Single substitutions in a minibinder against a Gp6-like head-tail connector protein

The target is the Gp6-like head-tail connector protein of Rarobacter faecitabidus.

Target sequence: MAWTPPDPDERFVTLKDFADYLKVAAWADDASNGPALDEALNSAISWCEGAVGPLGVDEVTYRVEPRGSSLLLPAFDLQEVVSVVSPSGVEVTPTSVRLAAAIVTLSSVEAGAYAVTVRPRVLPADSMRLAIKLVGSQLFTPRRGAGKQAGAITPVADTSGKTGFAIPNRAAEIVAPYLLPTI

Starting minibinder sequence: SFRIKRLLKKAKRKMRKEYGDKGEKFVEKNKEKFEMFLEVFADEGGYSDDEIVDLAIDSVLNR

A model of the two together, with the target as the first chain:
């Protein structure tokens, strides 16, 4: 199957916006250059969402098993818990909801996974988009001096991580206040 | 609160035992989140101090 650009493109940063940022707007729908650009963008988005959580979505559904009488979501500072559905498919009303901790407390528990739909925390969208573009640019940046022609851009996504890819300092600074805890 | 401060020290020690200095620094870096979870589980009742600490560690690490 030949590569085609996403249509519509509903990602938090679109391929067209990313291509415009890199000054290669024509590559967003070009079968020769588009795949590498698309791969770099997807990798940058995945990095950012791994670092700070879901971006550009109104709702997220978590599937969690109870710990005691509580459902512990892998999130913080939720705007809202929209619904809680038991393992048997019944919508339940929590006895309490702690939005900052993302903890839902139940009066009784069933064995199995609950589906908890939430509105995730608010993140500064323009800052997160810039962080994604900075990382994507690093992943897609042509290698200096590789070709015969100075300034030539080779459409290569560098997602190797194993070779010591470092997050650009500016991107790291932008996401730092919002980082999910990691050891 | 005095209880939460004690529980936080217990969390630091447990994390240091498992992850070394890196674990203790992780608790310090995430002090506010640890305090939040410790308080939630302490307020629920029915948990021992060790259980409260384990639940708080699991809650922060599973992000």
């Amino acid at each position: 199957m030949a590569w085609t650009p996403p249509d519509p493109d509903e990602r938090f940063v679109t391929l067209k916006d990313f291509a415009d940022y890199l000054k290669v707007a024509a590559w967003a729908d070009d079968a020769s250059n588009g795949p590498a650009l698309d791969e770099a963008l997807n990798s940058a988005i995945s990095w950012c969402e791994g670092a700070v959580g879901p971006l550009g979505v109104d709702e997220v559904t978590y599937r969690v098993e109870p710990r005691g009488s509580s459902l512990l979501l892998p999130a913080f500072d939720l705007q809202e818990v929209v619904s809680v559905v038991s393992p048997s498919g019944v919508e339940v009303t929590p006895t309490s909801v702690r939005l900052a901790a993302a903890i839902v407390t139940l009066s009784s528990v069933e064995a199995g996974a609950y589906a908890v739909t939430v509105r995730p925390r608010v993140l500064p969208a323009d800052s997160m988009r810039l962080a994604i573009k900075l990382v994507g640019s690093q992943l897609f940046t042509p290698r200096r001096g590789a070709g015969k022609q100075a300034g030539a851009i080779t459409p290569v996504a560098d997602t190797s991580g194993k070779t010591g890819f470092a997050i650009p300092n500016r991107a790291a600074e932008i996401v730092a206040p919002y980082l999910l805890p990691t050891i | 609160s005095f209880r939460i401060k004690r529980l936080l020290k217990k969390a630091k020690r447990k994390m240091r035992k498992e992850y070394g200095d890196k674990g203790e620094k992780f608790v310090e870096k995430n002090k506010e989140k640890f305090e939040m979870f410790l308080e939630v589980f302490a307020d629920e009742g029915g948990y021992s101090d060790d259980e409260i600490v384990d639940l708080a560690i699991d809650s922060v690490l599973n992000r």

All structures and binding effects described here are predicted by computation, not measured in a laboratory.

Mutant 1. The Asp21Lys variant has a predicted affinity similar to that of the starting design, which remains the current lead. Position 21, in the binder's second helix, makes no lasting contact with the target as either aspartate or lysine. Reversing a charge can matter greatly within an interface, but here there seems to be no partner to attract or repel.

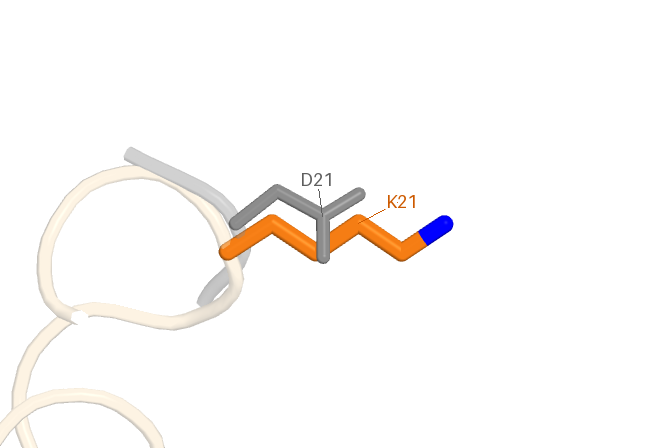
Close-up of Asp21Lys, with the old side chain in gray and the new one in orange; target residues, blue in these close-ups, are too distant to be drawn here. These views use one predicted model apiece and draw its polar contacts as dashes; some don't hold up in repeat predictions, and the text doesn't count them.

Mutant 2. Once Lys22Ala is in the sequence, affinity is predicted to fall. Lys22, in the second helix, lies against the target's Ile183, the last residue of the sequence shown. Lysine can pack through the hydrocarbon stretch beneath its charged tip, and alanine removes that reach. The mutant cannot be placed reliably on the target, so any role for the lost packing is an inference.

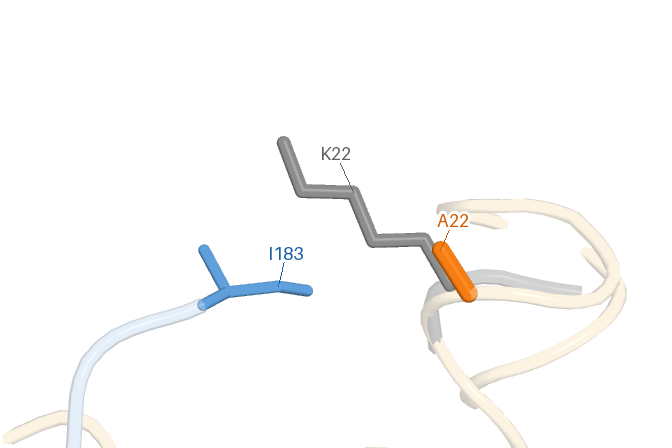
Lys22Ala, laid onto the earlier design's pose, beside the target's Ile183.

Mutant 3. Carrying Lys22Glu, the binder is expected to bind worse than the current lead. Glutamate offers a shorter hydrocarbon stretch to the target's Ile183 than lysine does, and it reverses the charge. Either difference could matter, and with no dependable model of the complex they cannot be separated.

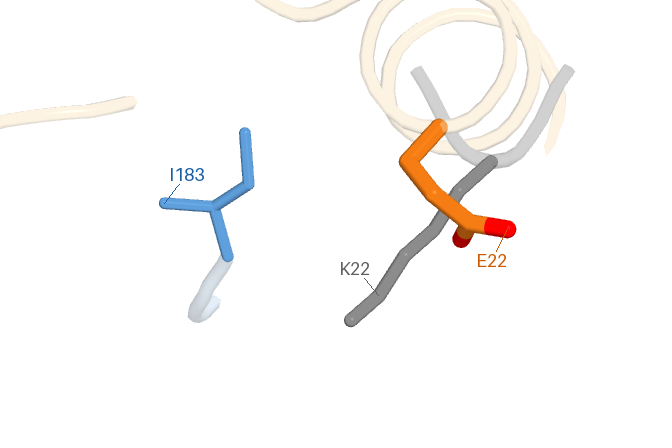
Lys22Glu and the target's Ile183.

Mutant 4. Following Lys22Phe, the binder is predicted to hold the target more weakly. An aromatic ring might seem a natural partner for the target's Ile183, yet the binding position becomes uncertain. Phenylalanine is broad and rigid where lysine is slender and flexible, which suggests that nonpolar surface alone is not enough here.

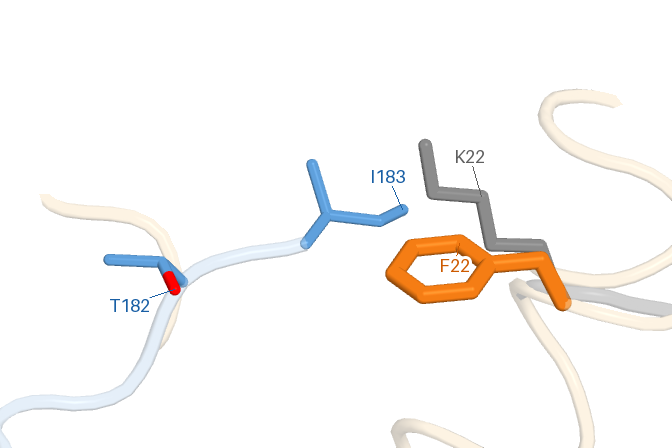
Lys22Phe, overlaid on the earlier design's pose, with the target's Thr182 and Ile183.

Mutant 5. If the binder acquires Leu61Thr, the modelled complex is less stable. Leu61 reaches the target's Ile183 from the binder's third helix, pairing one aliphatic side chain with another. Threonine is smaller, more polar and less suited to a helix. No trustworthy pose emerges, plausibly because this residue helps enclose Ile183.

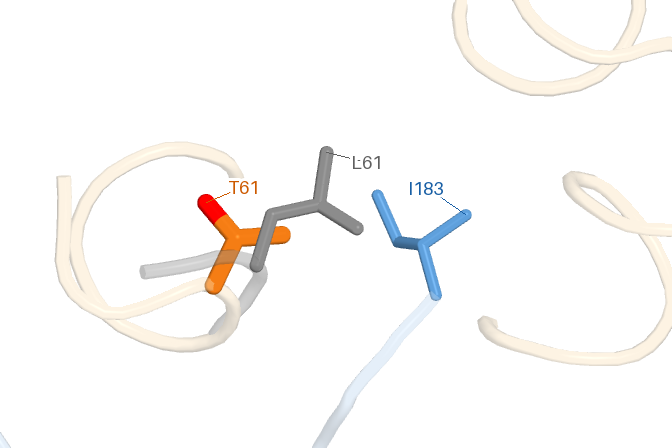
Leu61Thr next to the target's Ile183.

Mutant 6. Asp43Asn is predicted to leave the binder about as potent at binding as the current lead. Asp43, in the second helix, only grazes the target's Arg98, and the neutral asparagine keeps no regular contact. Elsewhere, the binder's Met15 gains packing against the target's Ile183, while its Glu44 loses a hydrogen bond to the target's Thr105. The charge at position 43 appears to contribute little, and the substitution is not kept.

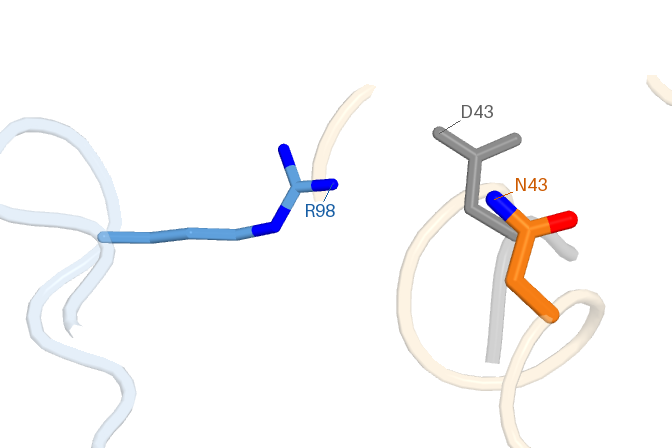
Asp43Asn with the target's Arg98.

Mutant 7. For the Arg16Lys variant, computed affinity is close to that of the current lead, which stays in place. The exchange preserves a positive charge in the first helix, where neither side chain engages the target consistently. The binder's Arg63 does lose its hydrogen bonds to the backbone of target residues Leu73 and Ala75, a distant change with no evident net cost.

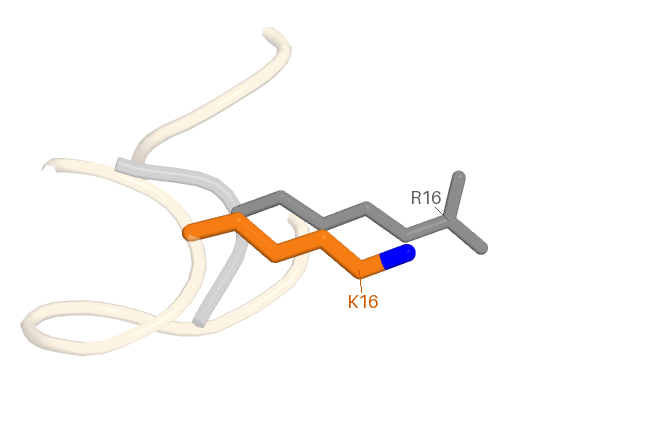
Arg16Lys, with no target residue near enough to be drawn.

Mutant 8. With Phe37Arg in the sequence, predicted affinity is essentially unchanged. Phe37, in the second helix, rests on the target's Phe76, Ala101 and Ile103. Arginine instead packs against Leu72 and Ile103 and hydrogen bonds to the backbone of Leu73 and Ala101, using both its long stem and its polar tip. The binder also shifts. Its Lys33 gains a salt bridge to the target's Asp77, and its Val40 and Phe41 gain packing on the target's Leu72 and Arg67, respectively. Meanwhile, its Phe26 leaves the target's Ile183, and its Asn30 and Lys33 leave Pro181. Gains and losses seem to cancel, and the lead retains phenylalanine.

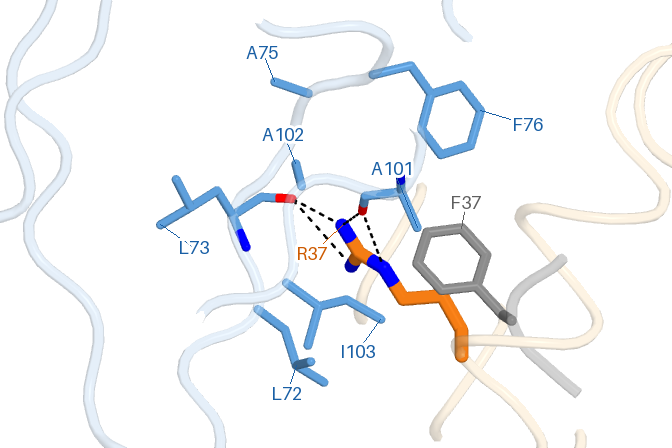
Phe37Arg among the target's Leu72, Leu73, Ala75, Phe76, Ala101, Ala102 and Ile103.

Mutant 9. Bearing Tyr19Ile, the binder is predicted to bind less well than the current lead. Tyr19 extends from the first helix to meet the target's Ile183. Isoleucine is hydrophobic, but it is shorter and lacks the broad face of the ring. The mutant has no well-defined placement, consistent with a need for tyrosine's reach or shape.

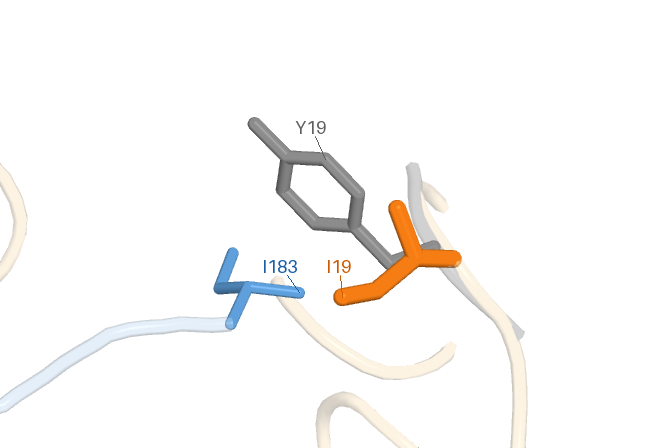
Tyr19Ile alongside the target's Ile183.

Mutant 10. After Lys22Arg, computed binding is weaker. Arginine preserves the positive charge and long stem of the lysine that lies against the target's Ile183, yet the complex cannot be modelled with confidence. Charge alone therefore does not account for this position. Since alanine, glutamate and phenylalanine also fare worse, lysine's particular size and flexibility may be what fits, although the contacts do not establish this.

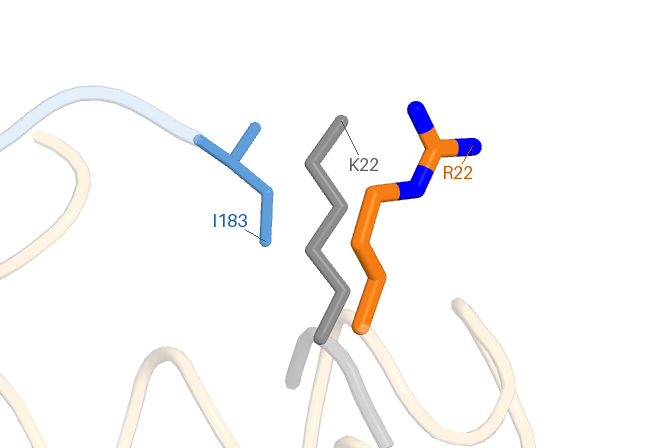
Lys22Arg near the target's Ile183.

Mutant 11. Should the binder acquire Gly23Trp, the complex is expected to be less stable. Gly23, in the second helix, only brushes the target's Ile183. Tryptophan puts the largest side chain where there was none, and the binding arrangement becomes doubtful. Crowding of the target's tail or the binder's own helices is a plausible cause.

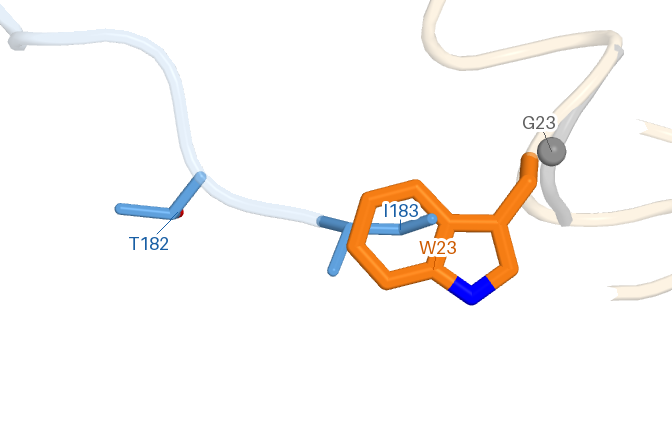
Gly23Trp, superimposed on the earlier design's pose, with the target's Thr182 and Ile183.

Mutant 12. Asp58Glu is predicted to make the binder more potent at binding than the current lead. Asp58, in the third helix, both packs against the target's Arg67 and forms a salt bridge with it. Glutamate keeps the salt bridge without the packing. Its extra methylene may let the charges meet more comfortably, and glutamate generally suits helices better, but the contacts alone do not explain the gain. This mutant becomes the current lead.

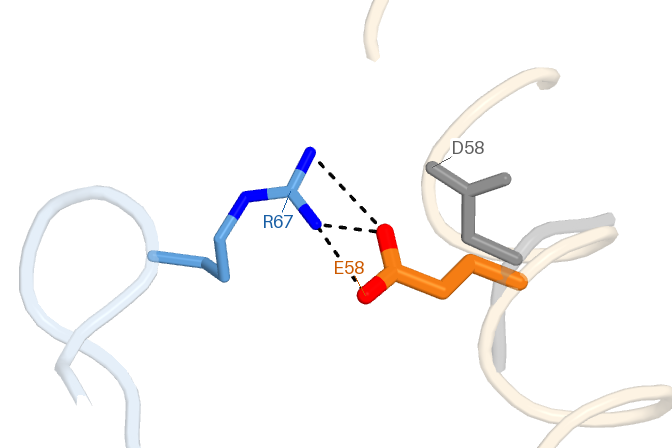
Asp58Glu with the target's Arg67.

Mutant 13. The variant adding Ser59Asn has a higher predicted affinity than the current lead. Serine and asparagine at this third-helix position both make only glancing contact with the target's Leu72 and Phe76, so the differences lie elsewhere. The binder's Glu32 and Lys33 now pack on the target's Ala100, and Lys33 forms a salt bridge with its Asp77. In exchange, the binder's Val40 loses packing on the target's Arg98, Phe41 loses packing on Ile103, and Glu44 loses a salt bridge to Arg98. The larger polar side chain may act indirectly, by adjusting how the second helix sits. Ser59Asn is carried forward with Asp58Glu.

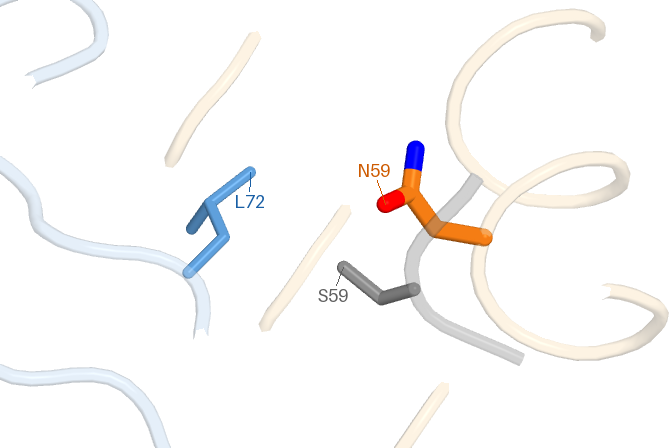
Ser59Asn beside the target's Leu72.

Mutant 14. Once Val60Ile is added, predicted affinity is much higher. Like valine, isoleucine at this third-helix position only skims the target's Phe76 and Pro181. Elsewhere, the binder's Val40 regains packing on the target's Arg98, and its Arg63 gains hydrogen bonds to the backbone of the target's Ala75 and Ala101. The target's Arg67 loses packing with the binder's Phe41, a salt bridge with Glu44 and a hydrogen bond with Tyr47. The extra carbon may improve packing within the binder and help position its end, although the direct contacts do not account for so large a gain. The current lead now carries Asp58Glu+Ser59Asn+Val60Ile.

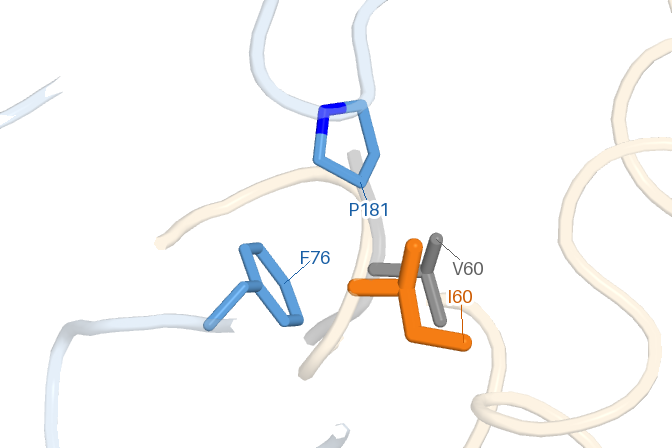
Val60Ile with the target's Phe76 and Pro181.

Mutant 15. Carrying Phe37Leu, the binder is expected to bind far worse than the current lead, so the substitution is dropped. In this lead, Phe37 sits against the target's Ala101 and Ile103, and with leucine no reliable pose is found. Arginine is tolerated here in the starting design, so aromaticity may not be essential. Phenylalanine and arginine both reach farther than leucine and end in a flat group, which may matter more than hydrophobicity alone.

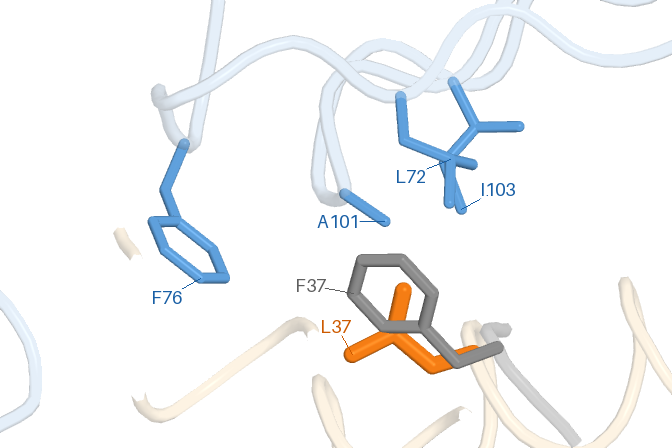
Phe37Leu among the target's Leu72, Phe76, Ala101 and Ile103.

The best design overall is mutant 14, Asp58Glu+Ser59Asn+Val60Ile. Its predicted binding is far better than that of the starting design, and its interface is modelled with confidence.

Final minibinder sequence: SFRIKRLLKKAKRKMRKEYGDKGEKFVEKNKEKFEMFLEVFADEGGYSDDEIVDLAIENILNR

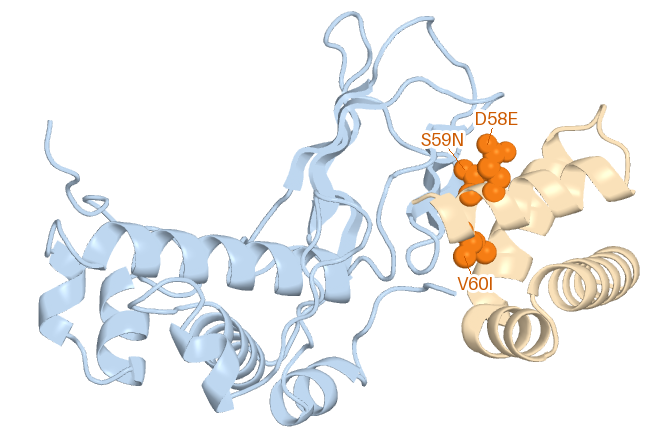
The whole final complex, with the target in pale blue, the binder in pale orange and the side chains that differ from the start as orange spheres.

The predictions favor a binder that closely surrounds the target's tail, Pro181 to Ile183. The binder's Tyr19, Phe26 and Leu61 supply aromatic and aliphatic surfaces there, with Asn30 and Lys33 against Pro181. Lysine is preferred at position 22 and glycine at 23, although neither is among the final model's main contacts.

On the target's strands and neighboring loops, the models favor nonpolar packing from the second helix: the binder's Met36, Phe37, Val40 and Phe41 together cover the target's Leu72, Arg98, Ala100, Ala101 and Ile103. Position 37 appears to need a long side chain with a flat end. Complementary charges accompany this packing, with the binder's Lys33 paired to the target's Asp77 and its Glu39 to Arg98. The binder's terminal Arg63 hydrogen bonds to the target backbone at Leu73, Ala75 and Ala101.

In the third helix, the predictions favor the slightly larger Glu58, Asn59 and Ile60, probably in part for indirect reasons, as none is a main contact in the final model. The substitutions tried at positions 16, 21 and 43 make little computed difference. The changes the predictions advise against are shortening Tyr19 or Leu61, replacing Lys22, adding bulk at Gly23 and, above all, putting leucine in place of Phe37.